# Fitting a nanobody to a rhodanese-related sulfurtransferase

The surface this nanobody covers is made mostly of loops and helices, with a glycine-rich stretch flanked by charged side chains and a few hydrophobic ones. It belongs to the target, a rhodanese-related sulfurtransferase from Bacteroidota.

Target sequence: MKEIDSSSNECIQVEVVKQALQQNEKIQIIDVRSKEEFVNNHIPEAINITLAEIENQIHQIKKDCKIITACGKGGGRSMDGAKLLKERGYNANWLCGGTNEWLNLK

Starting nanobody: QWQLVESGGGLVQAGGSLRLSCTASGFTVSDVETGWYRQTAGNEREWVAFIDDDGNTDYADSVKGRFTISRDNAKNTVYLQMNSLKPEDTAVYYCAASDYSGSRGEYYWGQGTPVTVSS

In silico complex, binder last:
């Protein structure tokens, strides 16, 4: 089954994304957590589109950017988000360690 | 070896309620993100709800306000309380846990528990 072999979907390290942003590479960070989680803390450069809203809000996601999906600690919702976006033709991967690692929260 | 076993599915009339259980072995459910998914014949699995290791929850819009995910750490079990059920909720329900400790995320799935909502 196509969806079961998602184990090949690798994450991208926080430091790689930070360096790419510093070098003005086209990156769009999408926080897929709930609005409440996003308001509490988030990656400053991120926009909030929950996992449930990605399909409805896909027009806000830029096809010419590398898309980085983020949740709290990585995996889970961010993997689901990246997988969905890949199926829709986006260059997407999930963020290793999520928002917590980006913000040095543990 | 990580294993997940769903239970609690069955036949229920529209407007009714069911509680699904997902019991884990081989790992501690509060250390990972666990979710519920559902699948109808010929379609891909659809995300329903998540609970993360900190206890944060999120839901698909189609179930928001009707379904509640929760966790009992002493029983190593995650629950999905399904209220105000509709015929559109008919599906096989799966729980899944994600292991994202490495750079390659993996999902571990249960066998599924069927739910039928009759009108």
């Amino acid at each position: 089954m196509k969806e079961i072999d998602s184990s090949s979907n690798e994450c991208i390290q926080v430091e790689v994304v930070k360096q790419a942003l510093q070098q003005n590479e086209k990156i769009q960070i999408i926080d897929v957590r709930s609005k409440e989680e996003f308001v509490n803390n988030h990656i400053p450069e991120a926009i909030n589109i929950t996992l449930a809203e990605i399909e409805n809000q896909i027009h806000q996601i830029k096809k010419d950017c590398k898309i980085i999906t983020a949740c709290g600690k990585g995996g889970g919702r961010s993997m689901d988000g990246a997988k969905l976006l890949k199926e829709r033709g986006y260059n997407a991967n999930w963020l290793c360690g999520g928002t917590n690692e980006w913000l040095n929260l543990k | 070896q990580w294993q997940l076993v769903e239970s609690g599915g069955g036949l229920v009339q529209a407007g009714g309620s069911l509680r699904l259980s997902c019991t884990a072995s081989g790992f501690t459910v509060s250390d990972v993100e666990t979710g519920w998914y559902r699948q109808t014949a010929g379609n891909e699995r659809e995300w329903v709800a998540f609970i993360d290791d900190d206890g944060n929850t999120d839901y698909a819009d189609s179930v928001k306000g009707r379904f509640t995910i929760s966790r009992d750490n002493a029983k190593n079990t995650v629950y999905l309380q399904m209220n105000s059920l509709k015929p559109e909720d008919t599906a096989v329900y799966y729980c899944a846990a994600s292991d994202y400790s490495g750079s390659r995320g993996e999902y571990y799935w249960g066998q599924g528990t069927p739910v039928t909502v009759s009108s």

Residues are numbered sequentially along each chain, not by an antibody scheme. Every structure here is computed, and every outcome is an assessment of a predicted interface rather than a measurement. Each mutant is built on, and compared with, the best binder so far, called the template.

## Mutant 1: D58Y+S103Y

What happens when tyrosines replace D58 in the binder's CDR2 and S103 in its CDR3?

Result: D58Y+S103Y is predicted to be deleterious. In the template, D58 forms a salt bridge with target R77, and S103 shares a backbone hydrogen bond with target C11. The mutant cannot be placed reliably on the target, so its contacts are unknown. Lost charge or added bulk could be responsible, and the starting design remains the template.

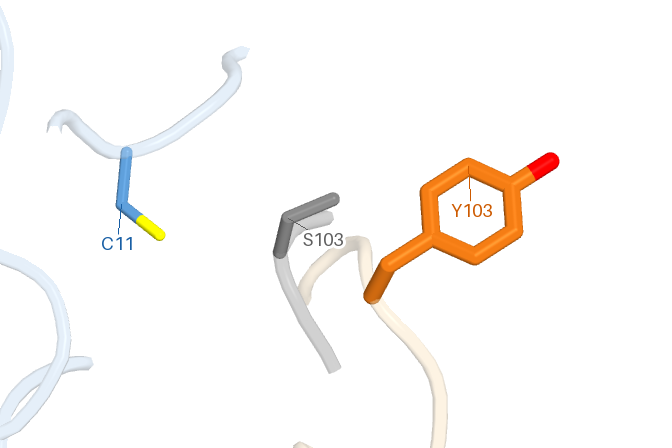
S103Y beside target C11, with the mutant overlaid on the template's pose; close-ups show the old side chain in gray, the new in orange and target residues in blue. Here and below, any dashes link polar atoms that lie close in one sampled model; the text follows the consensus of the predictions, so the two can differ.

## Mutant 2: S98F+Y107R

Suppose CDR3 gains a ring at position 98 and trades one for arginine at 107: how does it fare?

Result: S98F+Y107R is predicted to be beneficial and becomes the template. S98 hydrogen-bonds to the backbone of target G76, whereas F98 rests against that glycine. Y107 touches target M79 and hydrogen-bonds to G76 and D80; R107 instead makes a salt bridge with D80 and a backbone hydrogen bond with target E3.

Elsewhere, binder G105 gains hydrogen bonding to target N9, while binder D54 loses target K73 and binder Y100 leaves target G74 and G75. A flat ring plausibly suits the exposed backbone of glycine, as arginine suits aspartate, but neither mutation can be credited alone.

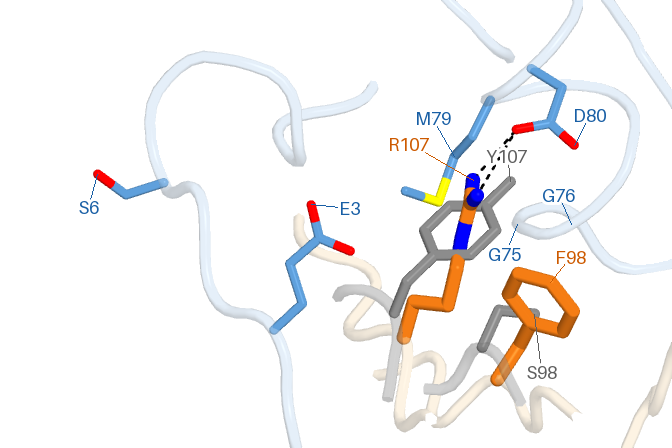
S98F+Y107R with target E3, G76, M79 and D80.

## Mutant 3: E33S

Can a small polar serine stand in for the glutamate at position 33 of CDR1?

Result: E33S is predicted to be strongly deleterious. Binder E33 pairs with target R77 in the starting design, and serine has neither its charge nor its reach. That loss is a likely cause, although the mutant's placement is too uncertain to reveal new contacts.

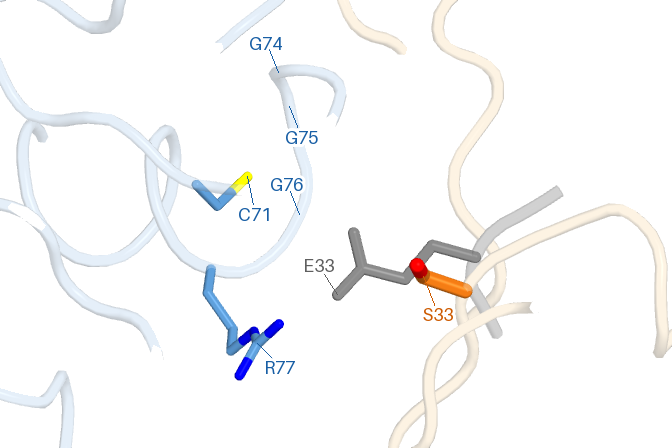
E33S near target G74, G75, G76 and R77.

## Mutant 4: E33W

What about a large aromatic side chain at the same position?

Result: E33W, too, is predicted to be strongly deleterious. No dependable binding arrangement emerges. Since both a smaller and a larger uncharged residue fare badly, the site beside target R77 probably favors glutamate's particular combination of charge and shape.

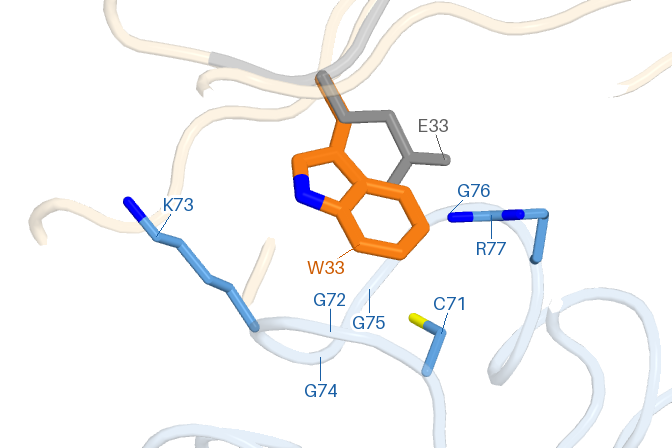
E33W overlaid on the template's pose, with target C71 through R77.

## Mutant 5: D58M

How does the target respond to methionine in place of the binder's aspartate 58?

Result: D58M is predicted to be beneficial and is carried forward. In the current template, D58 only grazes target V32, S34 and R77, without its original salt bridge. M58 settles against target R33, S34, T50 and R77. Binder F50 loses contact with target G76, and binder G105 loses some hydrogen bonding to target N9. Flexible nonpolar packing seems worth more here than a poorly paired charge.

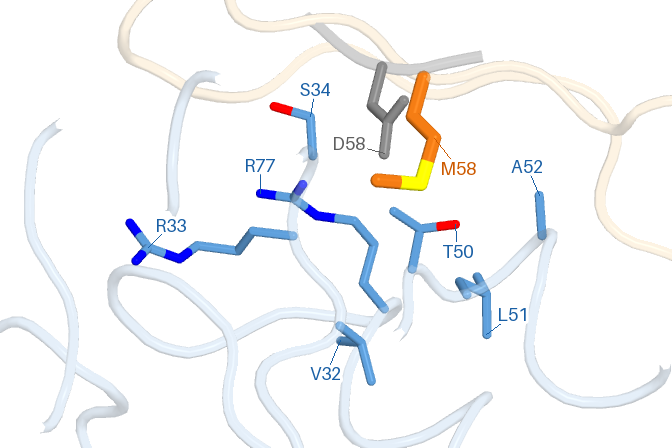
D58M among target R33, S34, T50 and R77.

## Mutant 6: S103N

Does it matter whether CDR3 carries serine or asparagine at position 103?

Result: S103N is predicted to be beneficial and joins the template. Both residues make the same backbone hydrogen bond with target C11, and the neighboring binder R104 actually loses its salt bridge to target E10. The contacts do not explain this gain.

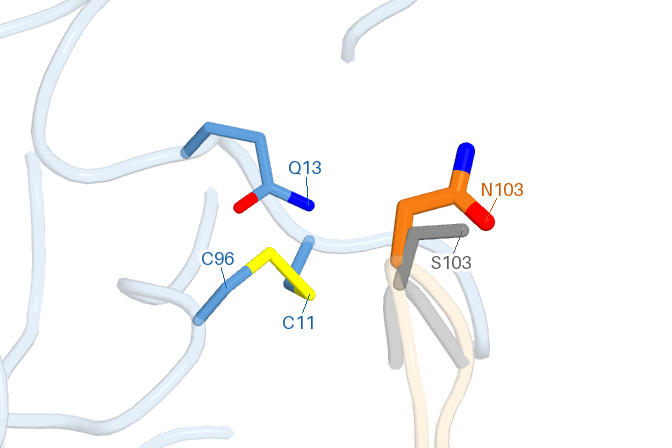
S103N with target C11, Q13 and C96.

## Mutant 7: D99N

What follows from removing the negative charge at position 99 of CDR3?

Result: D99N is predicted to be neutral, so the template stands. Neither aspartate nor its amide counterpart keeps a steady contact with the target, which may explain the indifference. Binder R104 regains its salt bridge to target E10, to no evident advantage.

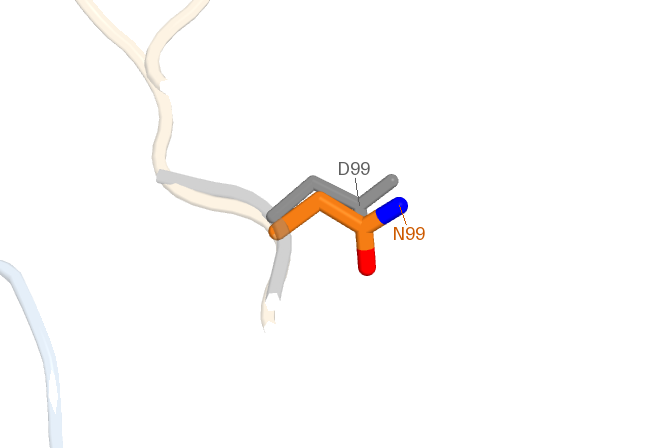
D99N, with no target residue near enough to draw.

## Mutant 8: F98Y+R104L

What if the binder's ring at 98 gains a hydroxyl while arginine 104 becomes leucine?

Result: F98Y+R104L is predicted to be strongly deleterious. Y98 keeps the contact with target G76, adds M79 and hydrogen-bonds to D80, while L104 lies against target E10 as arginine does. Other contacts appear, including binder D54 with target K73, but binder Y37 loses its packing against target D80 and binder E44 its salt bridge to target K83. This mixed exchange does not account for so large a decline, and it shows that a new hydrogen bond is no guarantee of improvement.

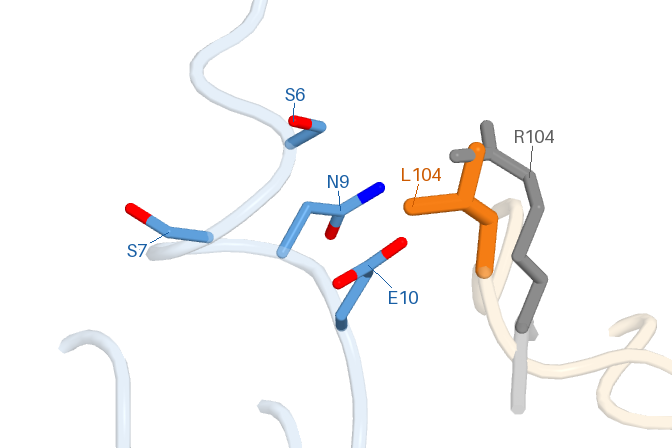
R104L with target S6, S7, N9 and E10.

## Mutant 9: D31G+F98M

How does the binder do with glycine at 31 in CDR1 and methionine at 98 in CDR3?

Result: Together, D31G+F98M are predicted to be strongly deleterious. D31 only brushes target K73, and G31 has no lasting contact. M98 touches target G75, M79 and W94 rather than G76, while binder Y100 loses its hold on target W94 and G97. Removing the ring may unsettle CDR3, though glycine could also loosen CDR1.

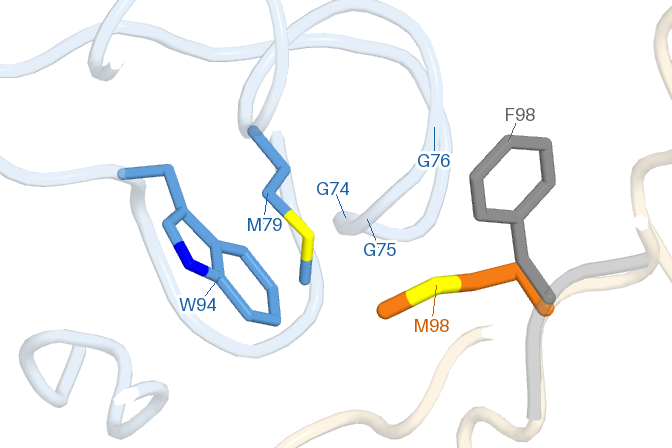
F98M with target G75, G76, M79 and W94.

## Mutant 10: S101D

What does an extra negative charge do at position 101 of CDR3?

Result: S101D is predicted to be neutral and is not adopted. Neither residue engages the target steadily. Binder E33 gains contact with target G76 and binder D54 with target K73, while binder Y37, E44 and Y100 give up some contact. These shifts may simply cancel.

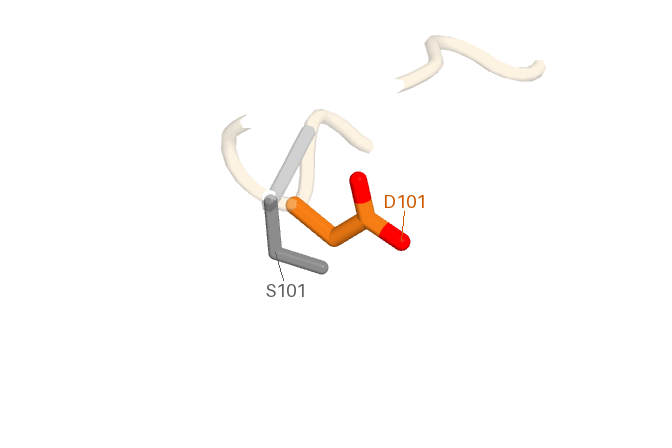
S101D, with no target residue within drawing range.

## Mutant 11: D52W

Binder D52 in CDR2 sits near the like charge of target E37; what happens if it becomes tryptophan?

Result: D52W is predicted to be strongly deleterious. D52 also forms a salt bridge with target R77, and the mutant yields no trustworthy model of the complex. Losing that bridge, or crowding the site with a bulky ring, probably outweighs any relief from repulsion.

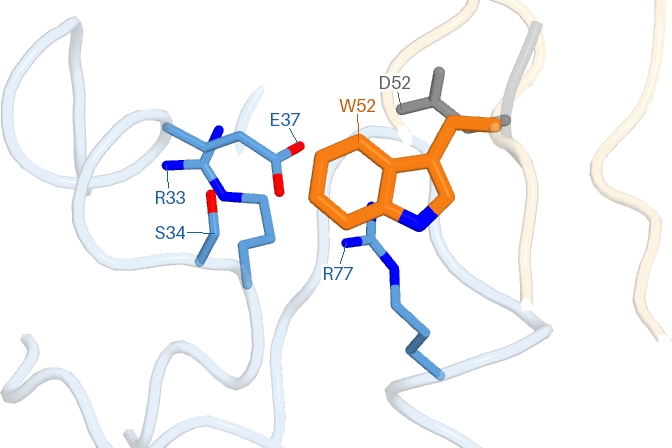
D52W overlaid on the template's pose, with target R33, S34, E37 and R77.

## Mutant 12: F98H+R104H

How do histidines serve at binder positions 98 and 104?

Result: The pair F98H+R104H is predicted to be deleterious. H98 still meets target G76, and H104 still meets target E10. Binder N103 gains a hydrogen bond to target Q13, but binder Y100 again parts from target W94 and G97. The cost may therefore be indirect, and either mutation could cause it.

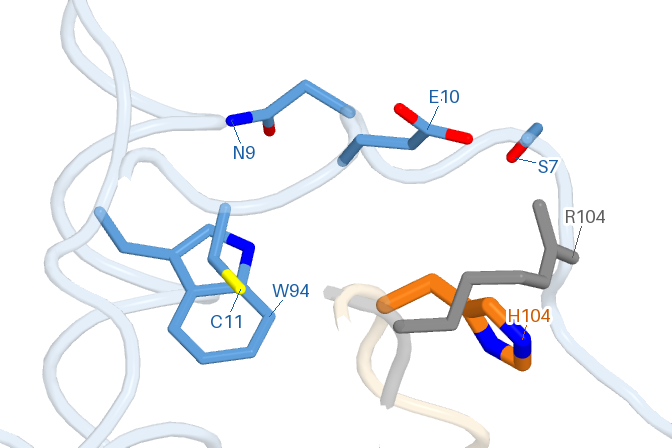
R104H with target N9, E10, C11 and W94.

## Mutant 13: F98M+G105D

What if methionine at 98 comes with aspartate at 105, further along CDR3?

Result: F98M+G105D is predicted to be strongly deleterious. M98 covers target G75 as well as G76. The backbone hydrogen bond from G105 to target N9 disappears, and D105 bonds to the backbone of target G75 instead. Binder Y100 once more loses target W94 and G97. The loop appears to rearrange, but the two mutations' shares cannot be separated.

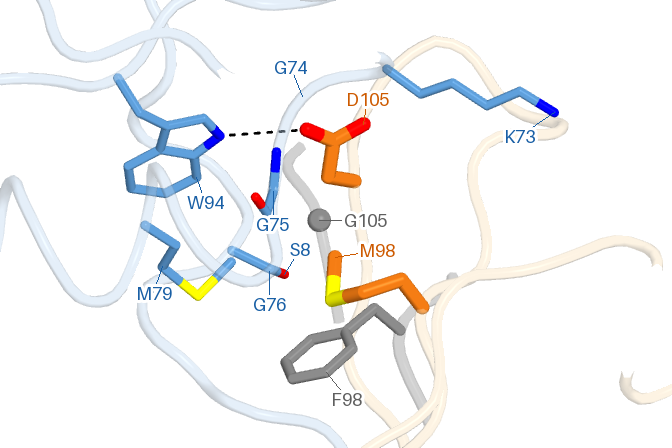
F98M+G105D with target G75, G76, M79 and W94.

## Mutant 14: F50E+N103R

What comes of adding an acid at 50 in CDR2 and a base at 103 in CDR3?

Result: F50E+N103R is predicted to be deleterious. F50 packs against target L51, G76 and R77; E50 exchanges all that for a salt bridge with R77. R103 keeps the backbone bond to target C11 and also touches E10 and Q13. The binder shifts, its D52 and D54 gaining salt bridges to target K73 as its framework residues Y37 and E44 lose target D80 and K83. The new charge pairs apparently do not repay the losses.

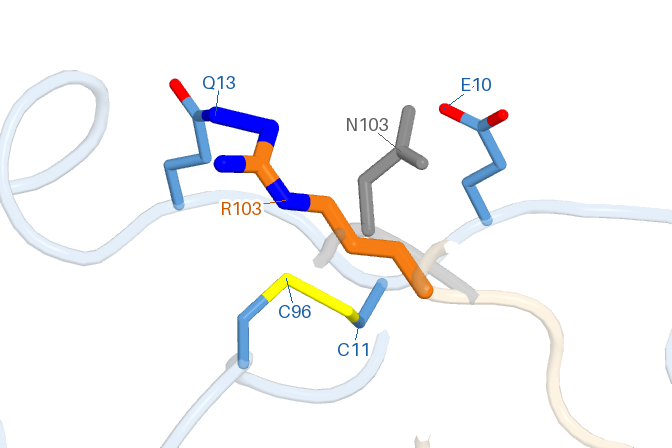
N103R with target E10, C11, Q13 and C96.

## Mutant 15: Y100Q

Can glutamine do the work of tyrosine at position 100 of CDR3?

Result: Y100Q is predicted to be deleterious. Y100 lies against target W94 and G97 and hydrogen-bonds to the G97 backbone, whereas Q100 bonds to the backbone of target G74. Binder G102, N103 and G105 also lose their hydrogen bonds to target Q13, C11 and N9, respectively. This suggests that the tyrosine helps position the stretch of loop that follows it.

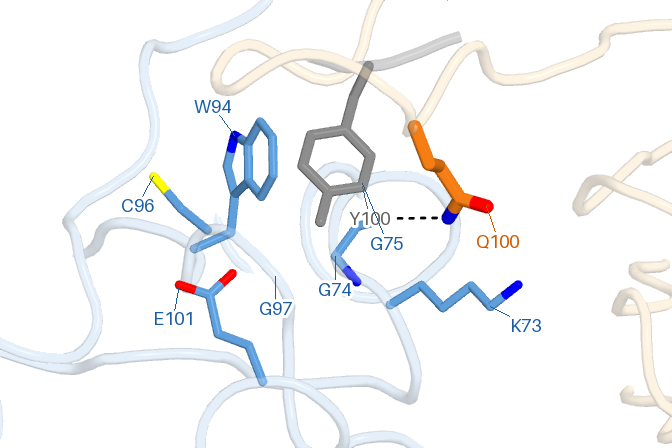
Y100Q with target G74, W94 and G97.

## Mutant 16: F50V+S101D

What happens when valine at binder position 50 accompanies aspartate at 101?

Result: F50V+S101D is predicted to be beneficial, and both mutations enter the template. V50 keeps the packing against target R77 but gives up L51 and G76, while D101 has no steady partner. Binder E33 gains a hydrogen bond to target G76, and binder D54 a salt bridge to target K73.

Those gains also occur with S101D alone, which is neutral on the same template. The difference thus points to F50V, at least alongside D101. A smaller hydrophobic residue may fit better beside target R77, though the contacts leave the reason open.

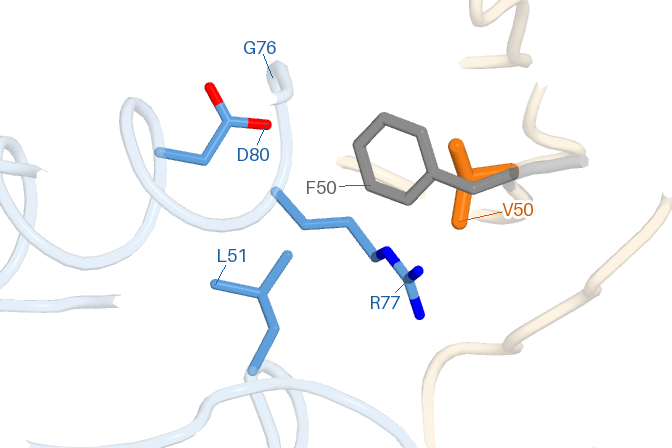
F50V with target L51, G76, R77 and D80.

## Mutant 17: E33D+G105R

What if the binder's acid at 33 is shortened and its glycine 105 becomes arginine?

Result: E33D+G105R is predicted to be strongly deleterious. In the template, E33 hydrogen-bonds to the backbone of target G76 and R77, and G105 to that of target N9. The mutant's position on the target is unresolved. Aspartate may fall short, or arginine may disturb a loop shape that glycine permits.

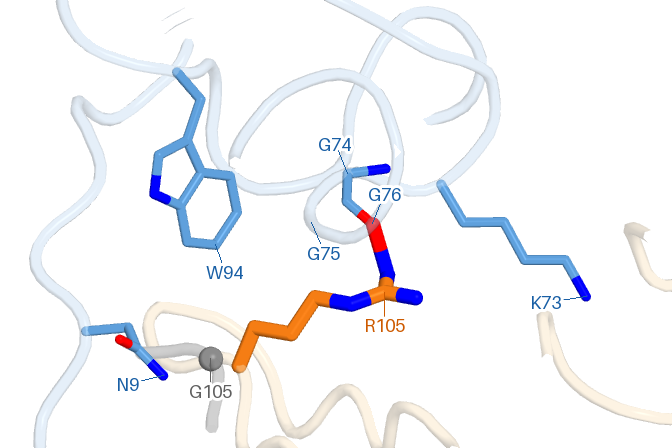
G105R with target N9, K73 through G76, and W94.

## The design with F50V+D58M+S98F+S101D+S103N+Y107R

Mutant 16 is the best design overall. Its accumulated mutations are predicted to be strongly beneficial relative to the start, and its interface is modelled with confidence.

Final nanobody: QWQLVESGGGLVQAGGSLRLSCTASGFTVSDVETGWYRQTAGNEREWVAVIDDDGNTMYADSVKGRFTISRDNAKNTVYLQMNSLKPEDTAVYYCAAFDYDGNRGERYWGQGTPVTVSS

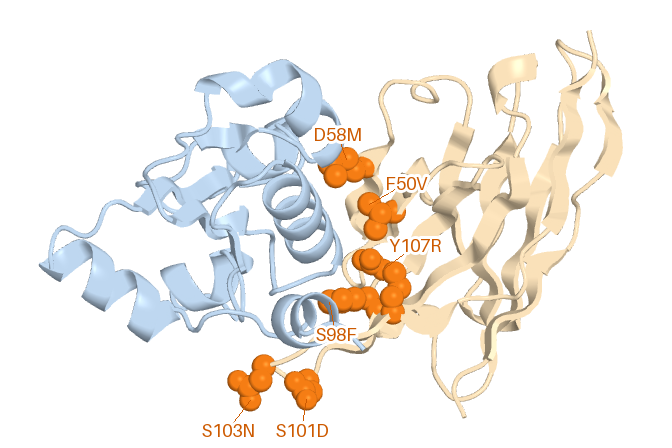
The final complex, with the target in pale blue, the binder in pale orange and side chains changed from the start as orange spheres.

## What does this target want from a binder?

Around target K73, G76 and R77, the predictions favor acidic side chains: binder E33 reaches the target backbone, D52 pairs with R77, and D53 and D54 pair with K73. Beside these acids they favor nonpolar packing, with binder V50 and M58 against target R77, while the unvaried framework W47 covers target L51 and A52.

In CDR3, the favored arrangement puts aromatic rings at 98 and 100, against the target's glycines and W94. The following loop hydrogen-bonds through its backbone to target Q13, C11 and N9, with asparagine preferred to serine at 103 and glycine retained at 105. Binder R104 and R107 complement target E10 and D80, although neither is tested alone.

The predictions argue against serine or tryptophan at binder position 33, tryptophan at 52 and glutamine at 100. They also caution against replacing binder F98, R104 or G105, or putting an acid at 50, though that evidence comes from paired mutations. Charge changes at 99 and 101 matter little by themselves. Overall, they favor keeping the acidic cluster and the seating of CDR3 intact over adding contacts at their expense.